Substitutions in a nanobody modelled against a CENP-V/GFA domain-containing protein

A valine in a strand, offering both a hydrophobic side chain and a backbone available for hydrogen bonding, marked the binding site on the target, a CENP-V/GFA domain-containing protein from Gammaproteobacteria. The binder was a 117-residue nanobody. All structures and binding effects described here were predicted by computation, and none is an experimental finding.

Target sequence: MKIHASCSCTKVQFESEIEPVIQLCCHCLDCQDALQADYAEIAFFKISSAKWSGATESKNYVADSGSRTRREQCAECSTVMFDRSEGFPKLIGVMMAQIKPPFSSEPACHVYIKDKQAKVLIPDGIKTYEKGIS

Starting nanobody: QVQLVESGGGLVQSGDSLRLSCTASGRSIEFYNMGWYRQAPGKRRELVADIFVGGGTYYADSVKGRFTISRDNTKDTVYLQMNSLKPEDTAVYYCNAEDLHSTDEYWGKGTQVTVSS

Co-folded model of the target and the binder:
């Protein structure tokens, strides 16, 4: 089954032949700011099994871990689409909100909970990390 | 460094089942994508099945519905349950570990599976 994602205006497209390597919720301040949300849900796919197209604009930032990350948004509609991180060099992160059904969110962990908003509750039994996965 | 040791290969008849195991030492497999590959004589090594850090799986079309990959991170072991074996499944089967955080990957020495008609 192919997994498909697109920006709101559909000019940026993504597909993968293979399920994500990991899905996670990232609570870092950069994610909160970029998505204007309590956290980002991101699915990380193997670059080698994925294709994407369409014009994007990027911002670069350095996570508390020291890893550089490129965040990409659609050049036309500004939908945040991708994260490319030094911490996962073979993977591309895709915002879960942009992935089409029937694919469903099953996060394996929460990361950067040092920045988590107090109102957000994380169910017992899900792994959490103060910073990135380690 | 991660060292991978496969076991469970052997000679079986067409239609039989076999379970391969791959045990890792040196590091926990928790943050590794694990996979099984196979290579028949005179052929390229091909992917059989992957199981990812997050639990997702992938199977080659030739084995879908017959083979099942699973992992037990507490035992640092990955398994390949092979059902309805065919002579075309005859190969050396290799375990692979791919690090989540780098480009490093590791290979076992392989275990022979031979399926006679």
């Amino acid at each position: 089954m192919k997994i498909h994602a697109s920006c709101s205006c559909t000019k940026v497209q993504f597909e993968s032949e293979i399920e994500p390597v990991i899905q996670l919720c990232c609570h870092c301040l950069d994610c909160q700011d970029a998505l204007q949300a309590d956290y980002a849900e991101i699915a990380f796919f193997k670059i080698s099994s994925a294709k994407w197209s369409g014009a994007t604009e990027s911002k670069n930032y350095v996570a508390d871990s020291g890893s550089r990350t490129r965040r990409e948004q659609c050049a036309e509609c500004s939908t945040v689409m991708f994260d490319r991180s030094e911490g996962f060099p073979k993977l591309i992160g895709v915002m879960m909100a942009q992935i089409k059904p029937p694919f469903s969110s099953e996060p394996a962990c929460h990361v950067y909970i040092k920045d988590k908003q107090a109102k957000v509750l994380i169910p017992d039994g899900i792994k959490t990390y103060e910073k990135g996965i380690s | 460094q991660v060292q991978l040791v496969e076991s469970g290969g052997g000679l079986v008849q067409s239609g039989d089942s076999l379970r391969l195991s791959c045990t890792a030492s040196g590091r926990s497999i928790e943050f590794y994508n694990m996979g099984w590959y196979r290579q028949a004589p005179g052929k390229r090594r091909e992917l059989v099945a992957d199981i990812f850090v997050g639990g997702g799986t992938y199977y080659a079309d030739s084995v879908k519905g017959r083979f099942t990959i699973s992992r037990d991170n507490t035992k640092d072991t990955v398994y390949l349950q092979m059902n309805s074996l065919k002579p075309e499944d005859t190969a050396v089967y290799y375990c692979n570990a791919e690090d989540l955080h780098s480009t490093d990957e590791y290979w076992g020495k392989g275990t022979q599976v031979t399926v006679s008609s």

Residues are numbered sequentially along each chain, without an antibody numbering scheme. In the starting model, the target's Val21 lay against the binder's Asn33 and Phe52 and formed a backbone-to-backbone hydrogen bond with the binder's Gly54. Phe52 and Tyr58, in CDR2, rested on the target's Ile18. In CDR1, Phe31 met the target's Ile133 and Ser134, while in CDR3, Leu100 and His101 lay against the target's Phe88. The binder's Glu30, Asp50 and Glu98 formed salt bridges with target lysines. Each design was made from the best design so far and compared with it.

The first design carried T57L in CDR2, and its predicted interface was likely equal to that of the starting design. Threonine only grazed the target's Glu19, and leucine did the same. The larger hydrophobic side chain apparently found nothing to cover, and it was not retained.

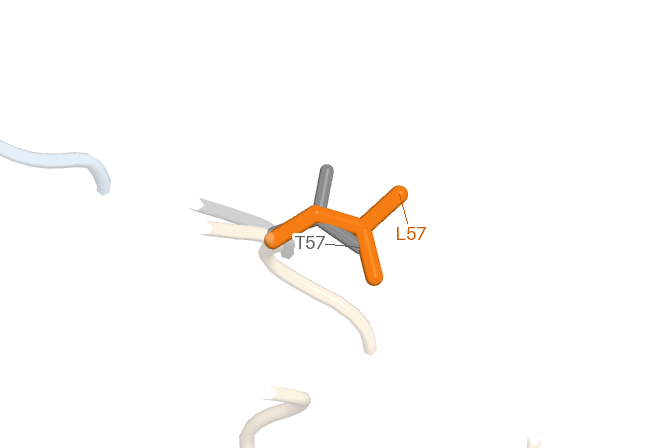
T57L, with no target residue near enough to be drawn; in the close-ups the old side chain is gray, the new one orange and target residues blue. In every panel, a dashed line is a polar contact in that particular model; some don't hold up in repeat predictions, and the text doesn't count them.

Our calculations indicated that G56R with Y58F, both in CDR2, disfavored complex formation. Gly56 had scarcely reached the target's Glu19, whereas arginine lay against it and formed salt bridges with it and with the target's Glu106. Phe58 kept the tyrosine's contact with the target's Ile18. These contacts did not explain the decline, which could not be assigned to either substitution. Both were dropped.

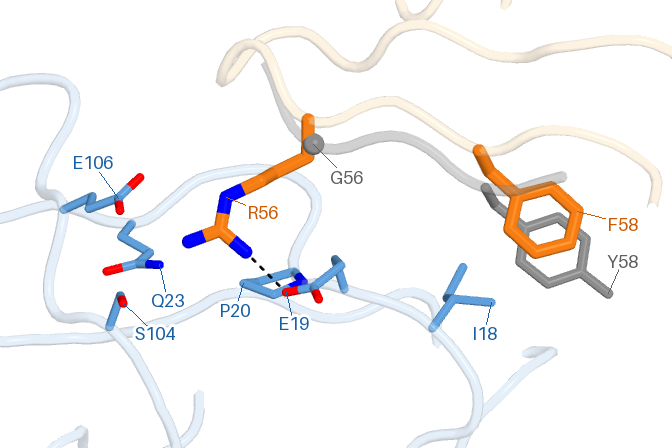
G56R and Y58F with the target's Ile18, Glu19, Pro20, Gln23 and Glu106.

V53Y in CDR2, compared with the best design so far, produced much looser predicted binding. Valine had made only glancing contact with the target's Val21 and Ile22, and the tyrosine variant could not be placed on the target with confidence. A large ring may not fit so close to this strand.

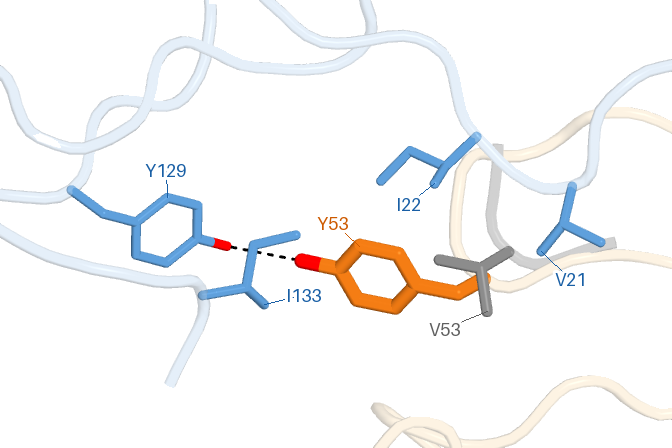
V53Y with the target's Val21, Ile22, Tyr129 and Ile133.

For F52V in CDR2, the model predicted severely impaired binding. The phenylalanine ring had covered the target's Ile18 and Val21, and no reliable complex was obtained with valine. Although also hydrophobic, valine was probably too short to span these residues.

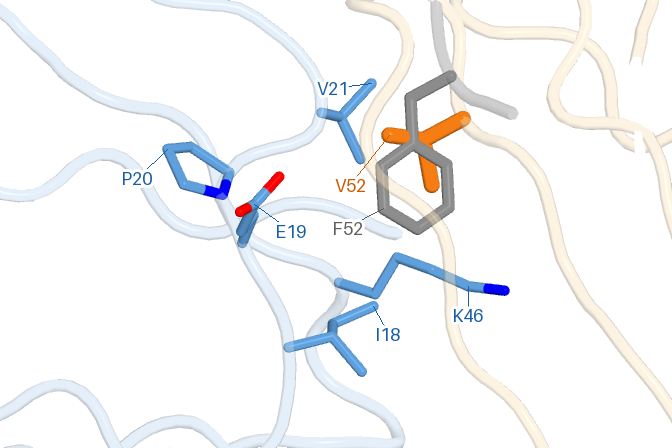
F52V with the target's Ile18, Glu19, Pro20, Val21 and Lys46.

The L100I variant, altered in CDR3, was predicted to bind about as well as the best design so far. Isoleucine lay against the target's Phe88 as leucine had, although the binder's Thr103 lost contact with the target's Lys90. The aromatic surface seemed to accept either isomer, and leucine was kept.

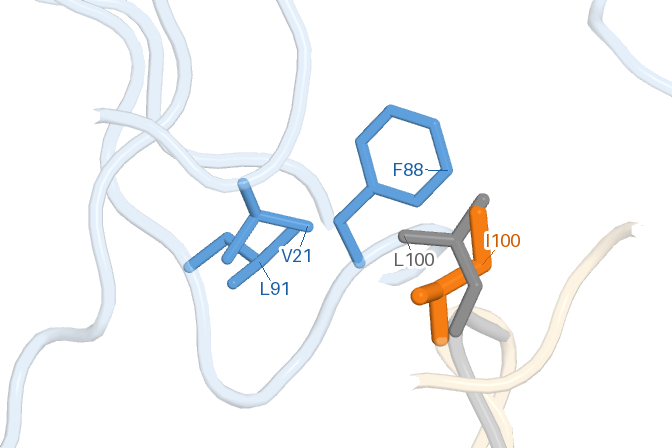
L100I with the target's Val21, Phe88 and Leu91.

With G56N in CDR2, the predicted interface was likely better than that of the best design so far. Where glycine had hardly touched the target's Glu19, asparagine rested against it and hydrogen-bonded to the backbone of the target's Pro20. The short amide appeared well matched to this polar loop, and the gain came despite loss of the salt bridge between the binder's Asp50 and the target's Lys46. G56N was carried forward.

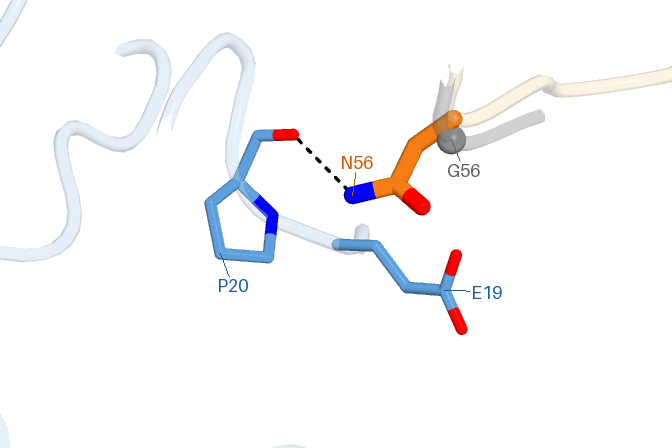
G56N with the target's Glu19 and Pro20.

The calculations indicated that S102V with T103D, both in CDR3, disfavored complex formation. Ser102 had brushed the target's Pro89 and Lys90, while valine made no lasting contact. Thr103 had lain against both residues; aspartate stayed on Lys90 and added a salt bridge, but left Pro89. The binder's Phe52 also lost a contact with the target's Lys46 that was present in the G56N design. The new charge pair may not have compensated for the lost packing, and neither substitution was kept.

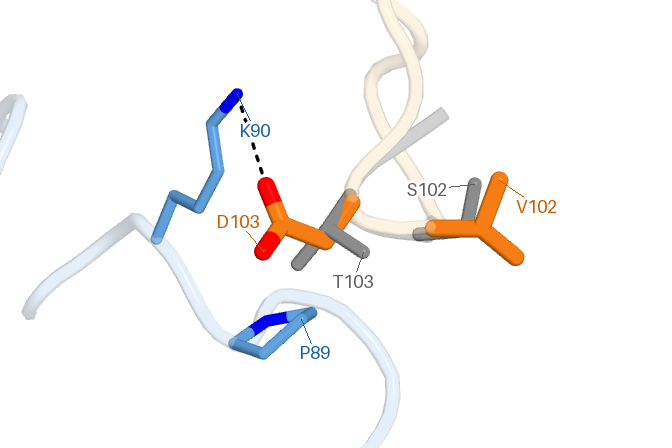
T103D and S102V with the target's Pro89 and Lys90.

G54L in CDR2 with L100I in CDR3 produced far looser predicted binding than the best design so far. Gly54 had supplied the backbone hydrogen bond to the target's Val21, and Leu100 had met the target's Phe88 and Ile133. The variant had no dependable binding orientation. Because L100I alone had been neutral in the starting design, G54L was the likelier cause, perhaps because a side chain obstructed the close approach of the backbones.

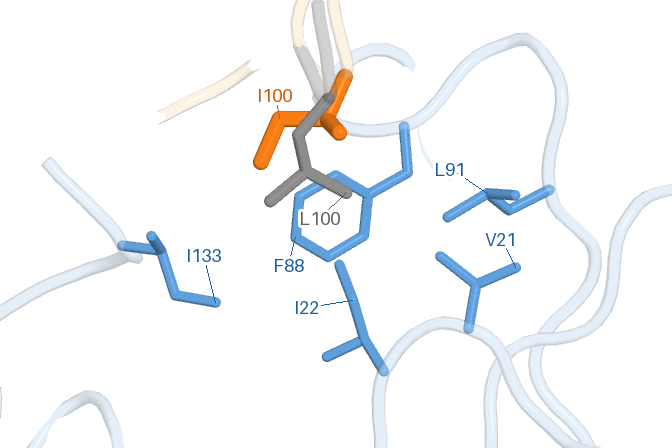
L100I with the target's Val21, Ile22, Phe88, Leu91 and Ile133.

For V53I with N56S, both in CDR2, the model predicted impaired binding. Isoleucine, like valine, only skimmed the target's Val21 and Ile22. Serine stayed against the target's Glu19 and hydrogen-bonded to it, but lacked the asparagine's bond to the Pro20 backbone. The binder's His101 also ceased to pack against the target's Ile133. Serine may have been too short to reach Pro20, although the effects of the two substitutions were not separated. Both were discarded.

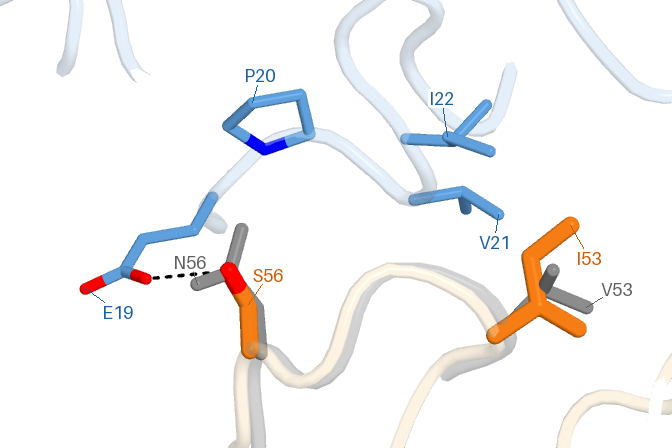
N56S and V53I with the target's Glu19, Pro20, Val21 and Ile22.

The F52V variant, this time built on the G56N design, was predicted to be a much weaker binder. Here phenylalanine had contacted the target's Ile18, Val21 and Lys46, and with valine the complex again could not be modelled confidently. The added hydrogen bond from the binder's Asn56 was evidently no substitute for the ring.

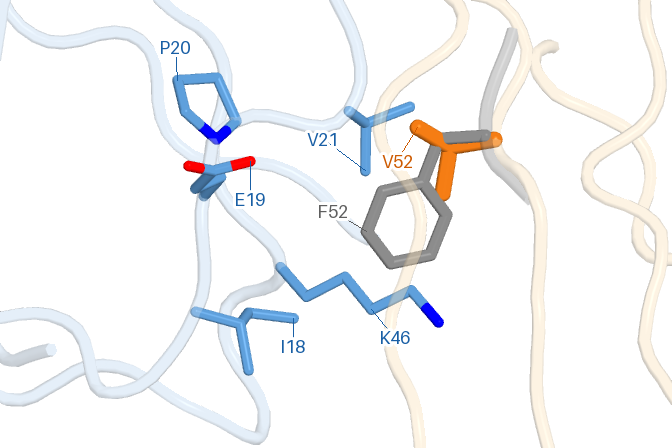
F52V with the target's Ile18, Glu19, Pro20, Val21 and Lys46.

With F31P in CDR1 and F52L in CDR2, the predicted interface was likely far worse than that of the best design so far. Phe31 had rested on the target's Tyr129, Ile133 and Ser134, and Phe52 on its Ile18, Val21 and Lys46. No trustworthy arrangement emerged with both rings removed. Proline could also have distorted CDR1, but this design did not distinguish the contributions.

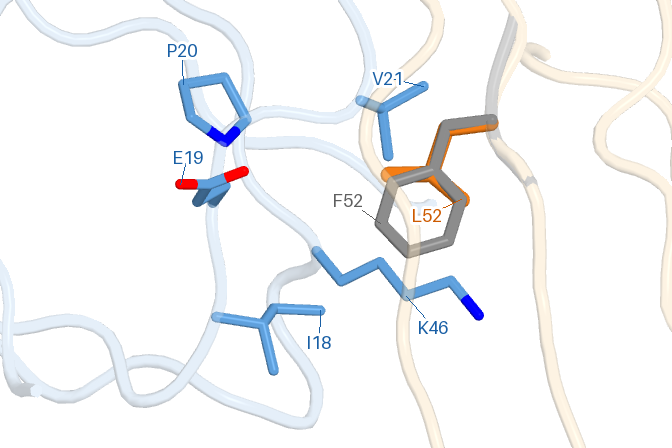
F52L, with the variant laid onto the earlier design's pose, beside the target's Ile18, Glu19, Pro20, Val21 and Lys46.

Our calculations indicated that Y32F in CDR1 with Y58N in CDR2 favored complex formation. Neither tyrosine nor phenylalanine at position 32 made persistent contact with the target. Asn58 lay against the target's Ile18 as tyrosine had, so that contact did not require a ring. The contacts offered no explanation for the gain, and neither substitution could be credited alone. Both were carried forward with G56N.

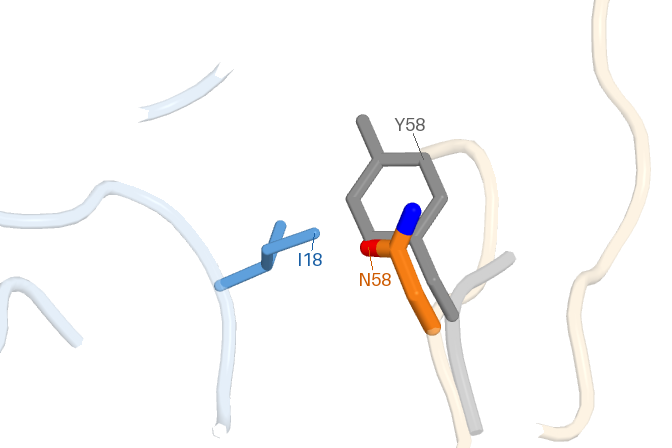
Y58N with the target's Ile18.

L100E with E105L, both in CDR3, produced much looser predicted binding than the best design so far. Leu100 had covered the target's Phe88 and Ile133, whereas the binder's Glu105 had only grazed the target's Lys90. The variant's position on the target was uncertain. Placing a carboxylate against hydrophobic residues was a plausible cause, but removing the acid near Lys90 may also have contributed.

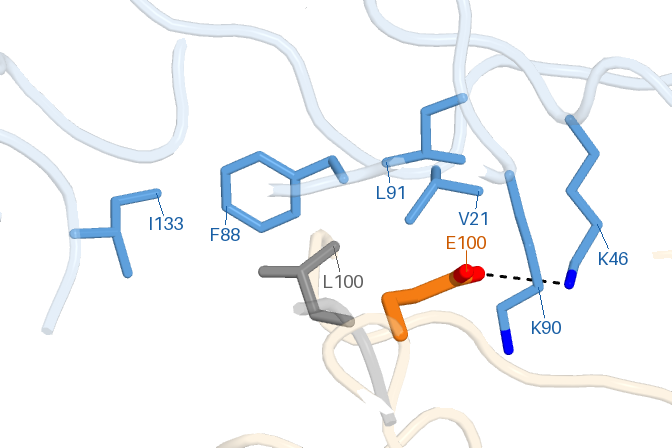
L100E with the target's Val21, Lys46, Phe88, Lys90, Leu91 and Ile133.

For F52H in CDR2, the model predicted greatly impaired binding. Histidine preserved the contacts with the target's Val21 and Lys46 but lost Ile18. The binder's Asp50 regained its salt bridge with Lys46, which did not rescue the design. A smaller, more polar ring seemed a poor match for this hydrophobic patch.

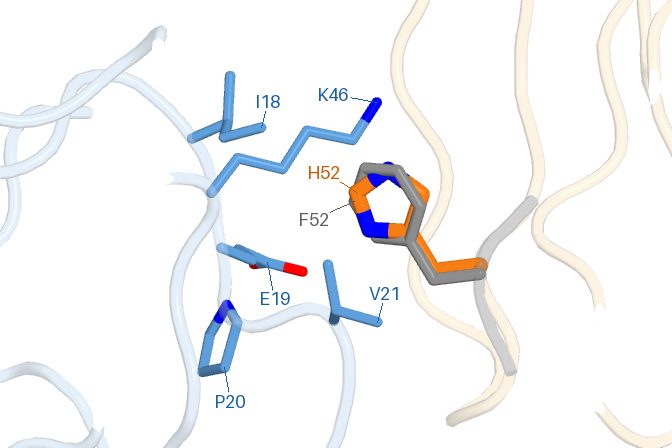
F52H with the target's Ile18, Glu19, Pro20, Val21 and Lys46.

The F31L variant, altered in CDR1, was predicted to be a stronger binder than the best design so far. Phenylalanine had met the target's Ile133 and Ser134, and leucine kept only Ile133. In CDR3, Leu100 gained contact with the target's Ile22 and Ser102 with its Lys90, while Thr103 left the target's Pro89 and Lys90, and Glu98 lost its salt bridge with the target's Lys46. The smaller hydrophobic residue may have allowed CDR3 to settle more favorably. F31L was carried forward.

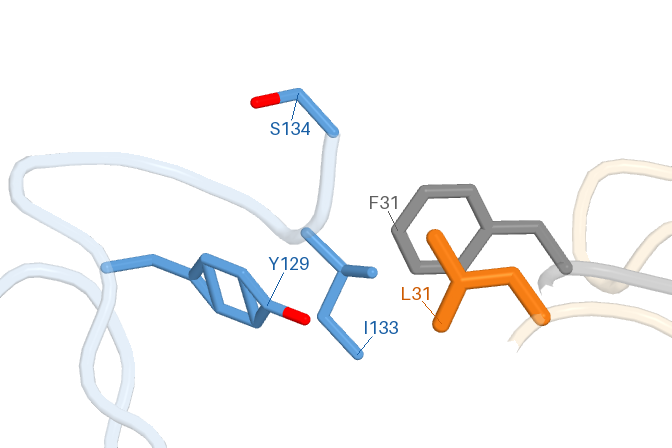
F31L with the target's Tyr129, Ile133 and Ser134.

With F52L alone in CDR2, the predicted interface was likely much worse than that of the best design so far. Leucine held the target's Val21 but reached neither Ile18 nor Lys46. The binder's Leu100 and Ser102 lost their new contacts with the target's Ile22 and Lys90, while earlier contacts returned: the binder's Glu98 with Lys46, Thr103 with Lys90, and position 31 with Ser134. Hydrophobicity alone thus seemed insufficient at position 52 without the breadth of the phenyl ring.

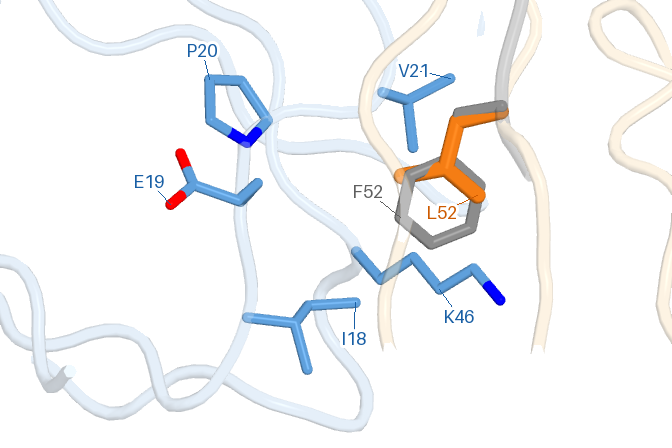
F52L with the target's Ile18, Glu19, Pro20, Val21 and Lys46.

The calculations indicated that L31V in CDR1 with F52Q in CDR2 strongly disfavored complex formation. Leu31 had packed against the target's Ile133, whereas valine only brushed Ile133 and Ser134. Gln52 kept the target's Val21 but lost Ile18 and Lys46. The binder's Asn58, Leu100 and Ser102 also lost contact with the target's Ile18, Ile22 and Lys90, respectively. A hydrogen bond from the binder's Glu30 to the target's Tyr129 and the restored salt bridge from its Glu98 to Lys46 did not compensate. The result resembled the other replacements of Phe52, although L31V may have added to it.

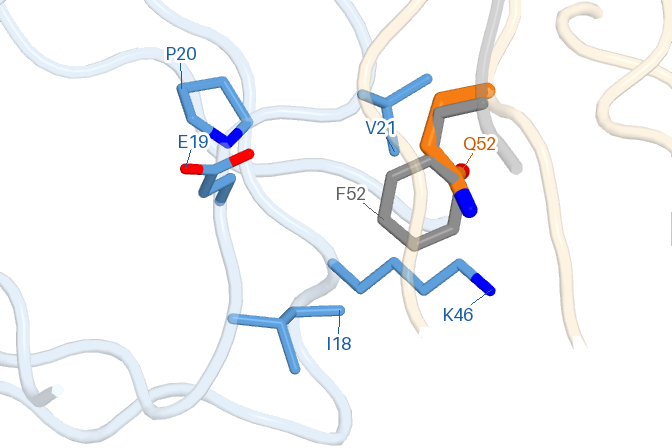
F52Q with the target's Ile18, Glu19, Pro20, Val21 and Lys46.

G54R in CDR2, compared with the best design so far, produced far looser predicted binding. Glycine had hydrogen-bonded through its backbone to the target's Val21, and the arginine variant gave no credible complex. Together with the design containing G54L, this suggested that the position had little room for a bulky side chain or needed the backbone flexibility of glycine.

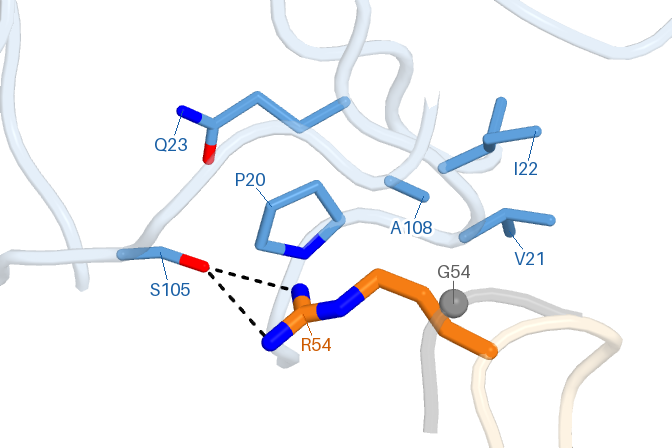
G54R with the target's Pro20, Val21, Ile22 and Gln23.

The best design overall combined F31L, Y32F, G56N and Y58N. It was predicted to bind far better than the starting nanobody, and its interface was modelled with confidence.

Final nanobody: QVQLVESGGGLVQSGDSLRLSCTASGRSIELFNMGWYRQAPGKRRELVADIFVGGNTNYADSVKGRFTISRDNTKDTVYLQMNSLKPEDTAVYYCNAEDLHSTDEYWGKGTQVTVSS

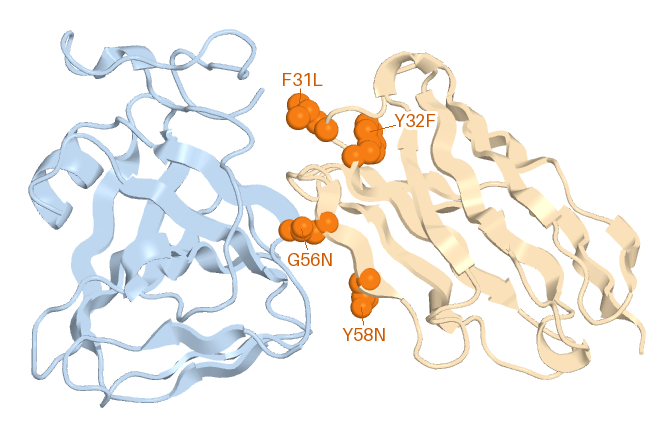
The final complex, with the target pale blue, the binder pale orange and the side chains that differ from the start as orange spheres.

The predictions favored a binder whose CDR2 fitted closely to the target from Ile18 to Val21. This called for phenylalanine at binder position 52, spanning the target's Ile18, Val21 and Lys46, and glycine at 54, pairing with the Val21 backbone. A short amide at 56 suited the target's Glu19 and the Pro20 backbone. Asn58 was sufficient against Ile18, though its benefit was seen only together with Phe32.

On the other side of the site, the predictions favored medium-sized aliphatic residues: leucine at binder position 31 against the target's Ile133, and leucine at 100 against its Ile22, Phe88 and Ile133. The binder's His101, which hydrogen-bonded to the backbone of the target's Gly87 and Ile133, and Glu98, which paired with the target's Lys90, remained in the interface but were never varied. The predictions argued against smaller or more polar residues at 52, a large ring at 53, bulky side chains at 54 and probably an acid at 100. Added salt bridges appeared only in designs predicted to bind less well, so the models gave no support for trading hydrophobic packing or backbone hydrogen bonds for charge pairs.